Side-chain swaps in a minibinder against the protein annotated as RNA signal recognition particle 4.5S RNA

The target was the protein annotated as RNA signal recognition particle 4.5S RNA, with this sequence: MDKYIDGFLLCVPKANLETYKKMATHAEGIWREHGALDYREGVADDIDGEGFASFSAAAGAREGEVVVFAWILYPSKEARNSINAKVMSDPRLAEMCCEGVFDVKRMCWGGFATLVGN

The starting design was a 93-residue minibinder: GEEEKRQAIIKKVYSRFDVLEFLFYSVKRDFRNNPGLPKEDERYFEEVLGPKYKEILKEMKKVKEKDIEELEKLLRMAKKVAKDTNELKVKLN

Structure prediction before any mutation:
């Protein structure tokens, strides 16, 4: 059964990055508890080199923001749908402070079928 | 004290609203990307969940001005609409 990936590309104001990390750490635990195989969030470090398209442009980054690239790995697409439903119903997910940490409507999110890898 | 309690509820309201907003736009994308989904479900989303989401969004603009009772009501509204939106999301999967 092919594994499945949710991918995320988002912009976090630099001042909020520490709070975002706390929220993401909390969310990671919840996703893993419900069956996610992996959960990773990377903050931009070396992304806008000459000669390549820009991650900052793709994310729509504004002055004062950093780009975060994240993914969640699931055992299958069916498992991803079930796990996400459980996570979104988990009361612990909504207990973190989210006062304007990032703009959810500007976040890119989508599902990807695994092309290569376990 | 009362102000610390009020601030704690405000944080819960923001957090639940973020979950609601993610779910709401996730379902909206499902309908945009999958025109074969049931029209009855799309009508429910647009005519029932949509107006409730917009009402909550309007109240969120004034969240810092609300007392504890108003904040708890807003939190209950956000939880209910998030739950209903999640149930629709599951149905569409």
């Amino acid at each position: 059964m092919d594994k499945y990936i949710d991918g995320f590309l988002l912009c976090v104001p630099k001042a909020n990055l520490e709070t975002y990390k706390k929220m993401a750490t909390h969310a990671e635990g919840i996703w893993r508890e419900h069956g996610a195989l992996d959960y990773r969030e990377g903050v931009a470090d070396d992304i806008d080199g000459e000669g390549f398209a820009s991650f900052s442009a793709a994310a729509g980054a504004r002055e004062g923001e950093v780009v975060v690239f994240a993914w969640i790995l699931y055992p299958s697409k069916e498992a991803r749908n079930s796990i996400n439903a459980k996570v979104m119903s988990d009361p612990r997910l909504a207990e973190m402070c989210c006062e304007g940490v990032f703009d959810v409507k500007r976040m890119c999110w989508g599902g990807f079928a695994t092309l290569v890898g376990n | 004290g009362e102000e610390e309690k009020r601030q704690a509820i405000i944080k819960k309201v923001y957090s639940r609203f973020d979950v609601l907003e993610f779910l709401f736009y996730s379902v909206k994308r499902d309908f945009r990307n999958n025109p074969g989904l049931p029209k009855e479900d799309e009508r429910y989303f647009e005519e029932v969940l949509g107006p409730k989401y917009k009402e909550i969004l309007k109240e969120m603009k004034k969240v810092k001005e609300k007392d504890i009772e108003e904040l708890e009501k807003l939190l209950r509204m956000a939880k209910k609409v998030a739950k209903d939106t999640n149930e629709l999301k599951v149905k569409l999967n």

All complexes described here were modelled, and the binding outcomes were predicted from them rather than measured.

The first step, R29->K in the binder's first helix, ranked far worse than the starting design, which remained the incumbent. R29 had lain against target W109 and hydrogen-bonded to its backbone, whereas the lysine variant could not be placed reliably on the target. Lysine preserves the positive charge, so the loss probably reflected arginine's greater reach and its flat, hydrogen-bonding guanidinium group.

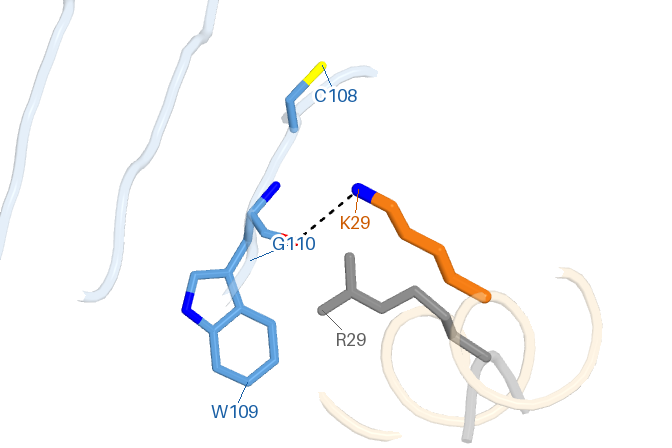
R29->K is shown with the old side chain in gray, the new one in orange, and target C108, W109 and G110 in blue. Each close-up shows one of several predicted models, with close polar atoms joined by dashes; the text goes by what most predictions agree on, which may be fewer bonds.

The swap E21->D was predicted to be strongly deleterious. On the first helix, E21 had rested against target K105 and formed a salt bridge with it. Aspartate offers the same charge on a chain shorter by one methylene, which suggests that reach mattered, although the variant's model was too uncertain to show this.

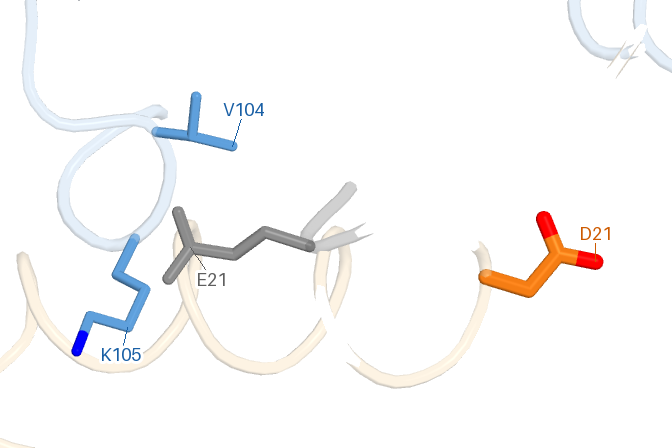
E21->D is overlaid on the incumbent's pose, beside target V104 and K105.

With Y25->W, computed binding went down sharply. The tyrosine, one helical turn beyond binder E21, had also leaned on target K105. The tryptophan variant had no dependable binding geometry, perhaps because the larger indole was hard to fit beside that lysine.

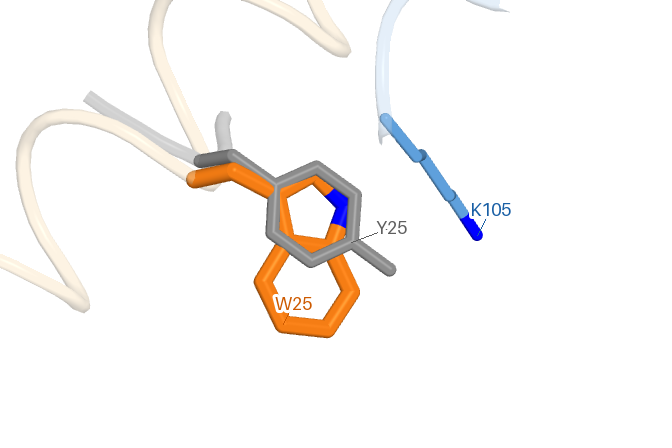
Y25->W is shown next to target K105.

F22->W was far inferior by the score. From the middle of the first helix, F22 had nestled among target M88, M107 and W109, a hydrophobic group well suited to a phenyl ring. The variant's contacts could not be assigned, but since tryptophan is also aromatic, its size or shape was the likely difficulty.

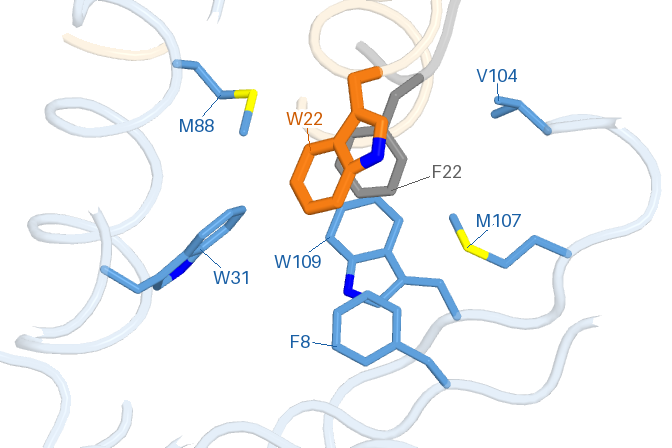
F22->W appears among target residues including M88, M107 and W109.

On the binder's second helix, K64->H ranked far worse. K64 had only grazed target E99, and the histidine variant found no convincing position on the target. Removing a positive charge near a glutamate may have contributed, but so faint a contact does not explain so large a loss.

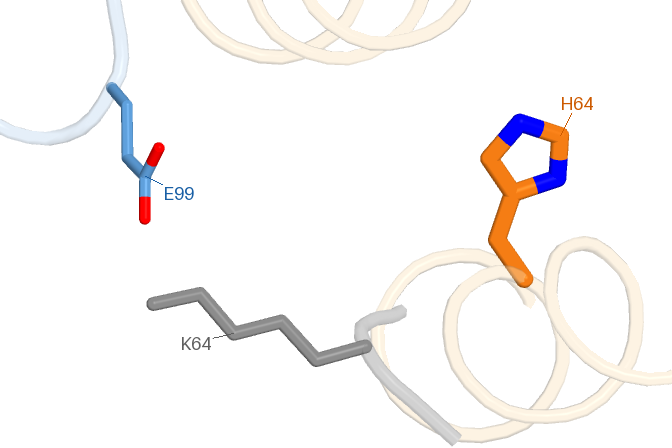
K64->H is superimposed on the incumbent's pose, near target E99.

The R29->I variant was predicted to bind much more weakly, and its placement was unreliable. An isoleucine side chain cannot replace the hydrogen bond from arginine to the backbone of target W109. Taken with the lysine result, this suggested that neither charge nor hydrophobicity alone was enough here.

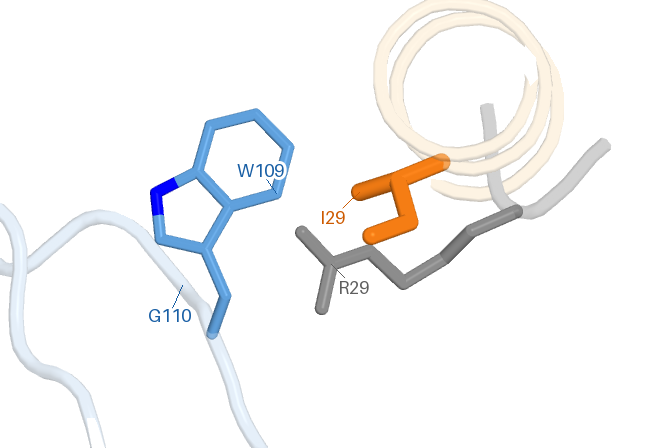
R29->I is shown with target W109 and G110.

With S15->G, in the first helix, computed binding went up greatly, and the variant became the incumbent. S15 had sat against target A94 and hydrogen-bonded to the backbones of A94 and M96; glycine merely brushed target A94 and C97. Giving up hydrogen bonds and putting glycine in a helix are both usually costly. One plausible reading is that the target backbone passed so close that leaving room was worth more than those bonds.

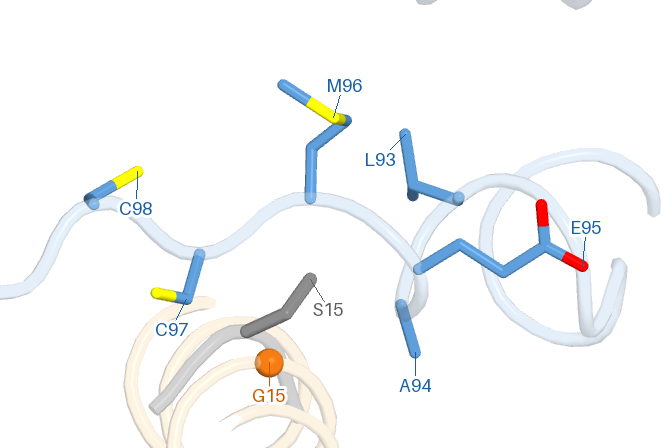
S15->G faces the target stretch from L93 to C98.

Y25->L was predicted to be beneficial and was carried forward with G15. Leucine kept the contact that tyrosine had made with target K105, and binder E21 gained one with target V104. Given the earlier loss with tryptophan, this site seemed to prefer a compact hydrophobic group against the lysine's aliphatic stem.

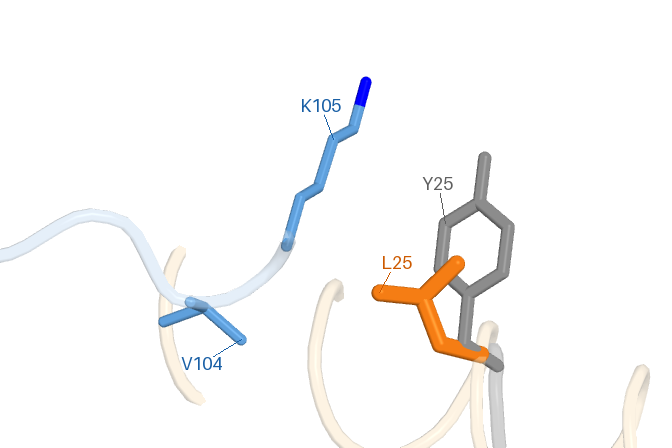
Y25->L is drawn beside target V104 and K105.

E21->D, tried again on this new incumbent, ranked worse. Aspartate retained the salt bridge to target K105 but lost the close fit that glutamate had against V104 and K105. Because the charge pairing survived, the shorter chain was again the probable cause.

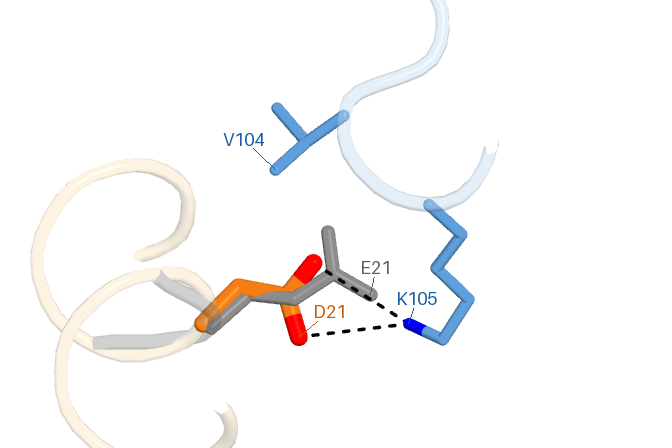
E21->D is shown with target V104 and K105.

Repeating R29->K gave a design inferior to the incumbent by the score. Lysine only skimmed target W109 and G110, with neither the backbone hydrogen bond nor the snug contact that arginine had made with W109. This supported the inference that a positive charge could not stand in for the guanidinium group.

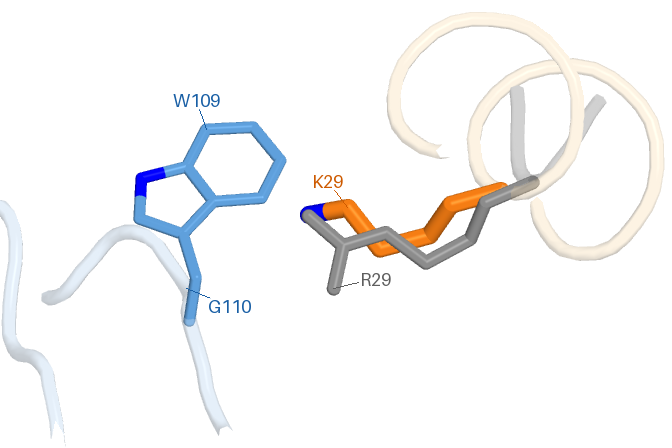
R29->K appears alongside target W109 and G110.

The next step, F22->N, sent computed binding far down. A small polar amide replaced the ring that had engaged target M88, M107 and W109, and no trustworthy complex emerged. With both a larger aromatic and a smaller polar residue disfavored, this patch appeared to need a hydrophobic group of about phenylalanine's size.

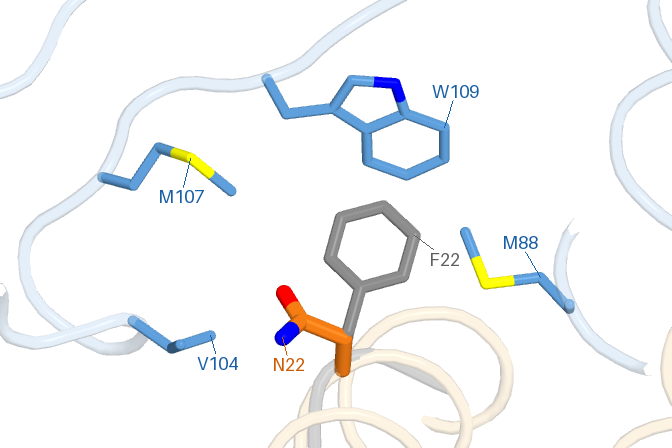
F22->N is laid onto the incumbent's pose, among target M88, V104, M107 and W109.

D18->V was predicted to be neutral and was not retained. In the incumbent, this first-helix aspartate made only glancing contact with target C97, C98 and V104. Valine settled against C97, while binder E21 lost its packing against target K105, so the gain and the loss may have cancelled.

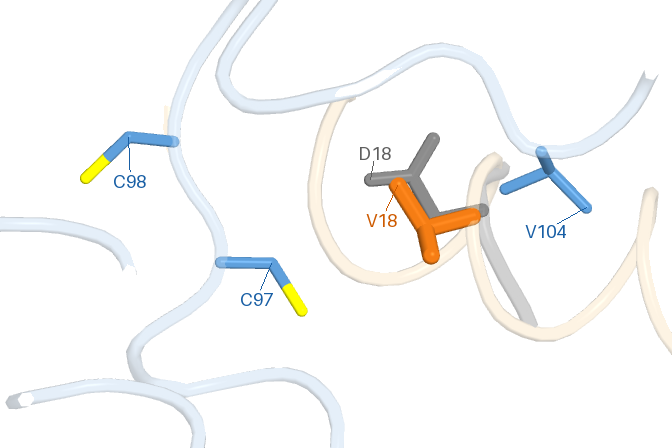
D18->V is shown near target C97, C98 and V104.

K11->R, earlier in the same helix, ranked about level with the incumbent, which stayed in place. Lysine had lightly touched target C97 and C98, and arginine was just as loosely associated with A94 and C97. Binder D18 gained contact with target V104 to no evident benefit. Position 11 seemed peripheral enough to accept either basic residue.

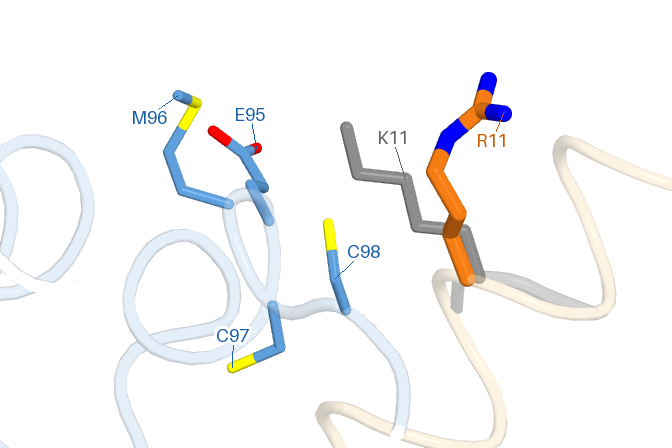
K11->R is drawn with target E95, M96, C97 and C98.

The R16->N variant was predicted to bind more tightly and became the incumbent, keeping G15 and L25. The long arginine had only grazed target M88, P91 and A94, whereas asparagine fitted against A94. Elsewhere, binder Y14 gained contact with target C97, binder V19 met target M88, and binder D18 hydrogen-bonded to the backbone of target C98. In exchange, binder E21 and L25 lost their packing against target V104 and K105, respectively. The shorter side chain may have let this part of the first helix seat more closely.

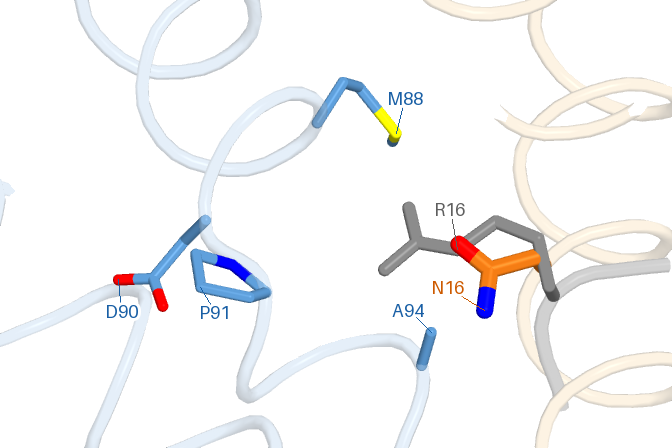
R16->N is shown with target M88, D90, P91 and A94.

Y14->K was predicted to be highly deleterious. The first-helix tyrosine had lain across C97 and E99 in a target loop, and without it the binder's position became uncertain. Lysine might in principle have paired with E99, but the broad surface of the ring was apparently more useful than a complementary charge.

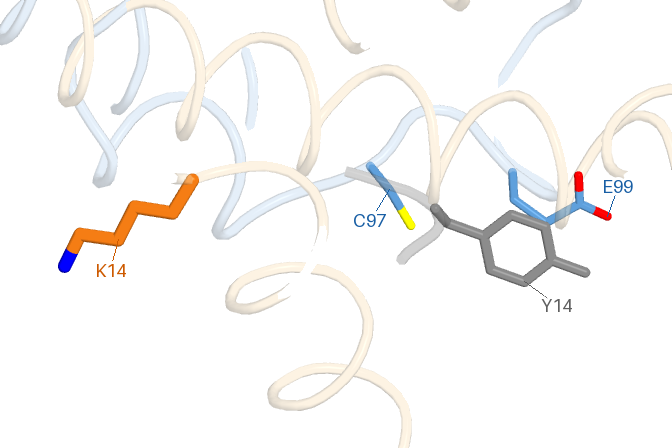
Y14->K is overlaid on the incumbent's pose, next to target C97 and E99.

With R29->Q, computed binding went down. Glutamine made only marginal contact with target W109 and did not reproduce arginine's hydrogen bond to its backbone. Binder S26 also lost its hold on W109, as did binder N16 on target A94. Glutamine can donate hydrogen bonds, so, as with lysine and isoleucine, the missing feature was probably arginine's combination of length and donor geometry.

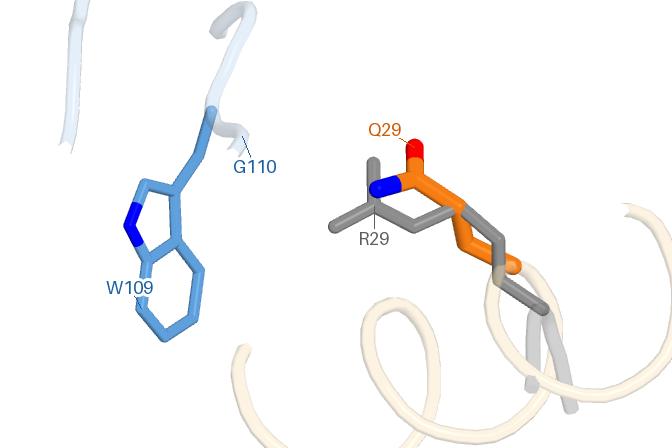
R29->Q appears beside target W109 and G110.

D18->P ranked far worse and yielded no credible arrangement of the two chains. In this incumbent, D18 lay against target C98 and hydrogen-bonded to its backbone. Valine had been tolerated, although in a design lacking that bond, so the damage may have come largely from proline itself, which has no backbone amide hydrogen and tends to kink a helix.

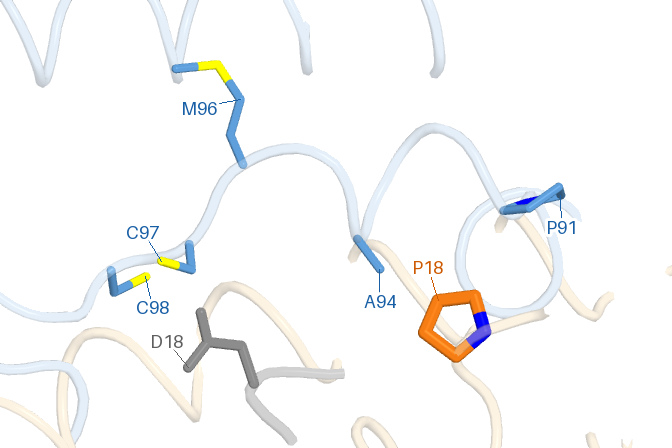
D18->P is superimposed on the incumbent's pose, with target P91, A94, M96, C97 and C98.

At the binder's C-terminus, N93->H left computed binding essentially unchanged and was not kept. Both side chains rested against target N81, which suggests that this loop position could accommodate either polar group.

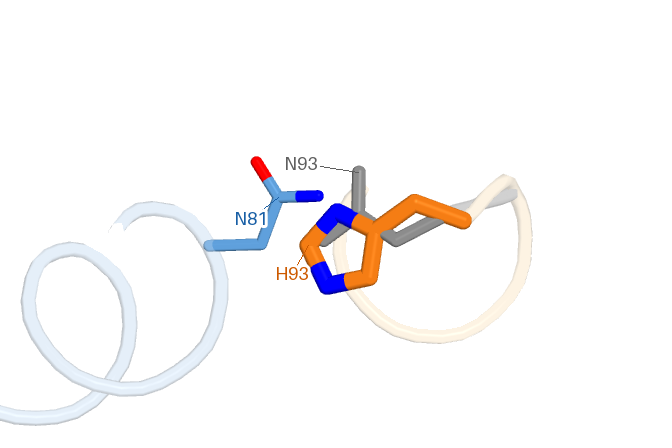
N93->H is shown against target N81.

L57->E, on the second helix, was predicted to be neutral, and the incumbent stood. Leucine had made no consistent contact with the target, while glutamate formed a salt bridge with target K105. Binder Y14 gained a hydrogen bond to target E99, and binder E21 and L25 regained their packing against target V104 and K105. However, binder Y14 and N16 lost their packing against target C97 and A94, and binder D18 lost its hydrogen bond to target C98. Gains on one side of the interface seemed to be paid for on the other.

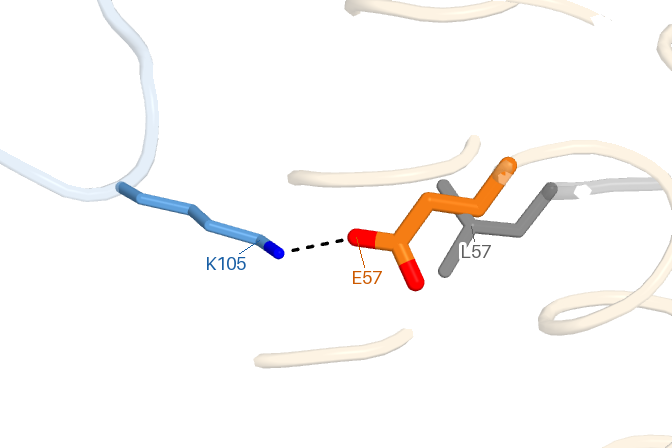
L57->E is drawn with target K105.

The best design overall carried S15->G + R16->N + Y25->L, ranked far better than the start, and had a confidently predicted interface. Its sequence was: GEEEKRQAIIKKVYGNFDVLEFLFLSVKRDFRNNPGLPKEDERYFEEVLGPKYKEILKEMKKVKEKDIEELEKLLRMAKKVAKDTNELKVKLN

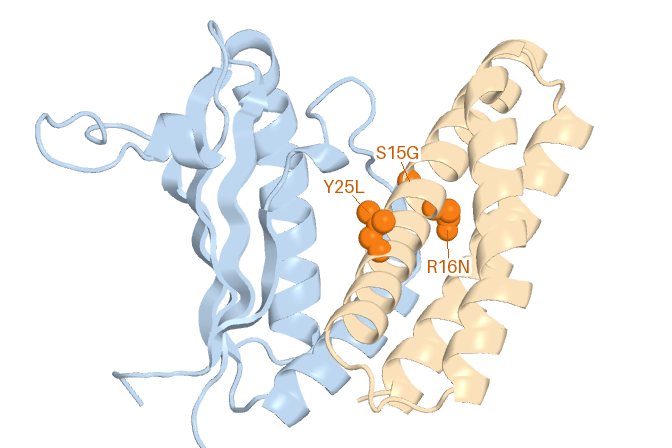
The whole final complex is shown with the target in pale blue, the binder in pale orange, and the side chains that differ from the start as orange spheres.

The predictions favored a binder whose first helix carried most of the interface. At its center, binder V19, F22 and L23 covered target M88, with V19 also reaching target L93 and F22 reaching target M107. Toward one end, binder Y14, N16 and D18 met the target stretch from A94 to E99. Toward the other, binder S26 and R29 engaged target W109, while binder E21 paired with target K105 along the flank. Outside that helix, binder N86 hydrogen-bonded to the backbone of target A85, and binder N93 touched target N81.

Among the residues compared, the predictions preferred tyrosine at binder position 14, glycine at 15, the short amide of asparagine at 16, the longer acid at 21, phenylalanine at 22, leucine at 25, arginine at 29 and lysine at 64. They were indifferent to the swaps at 11, 57 and 93 and to valine at 18. They argued against tryptophan at 22 or 25, a small polar residue at 22, lysine at 14, proline at 18, and shorter side chains at 21 or 29. Overall, they appeared to favor a close fit along the first helix over simply adding hydrogen bonds or salt bridges.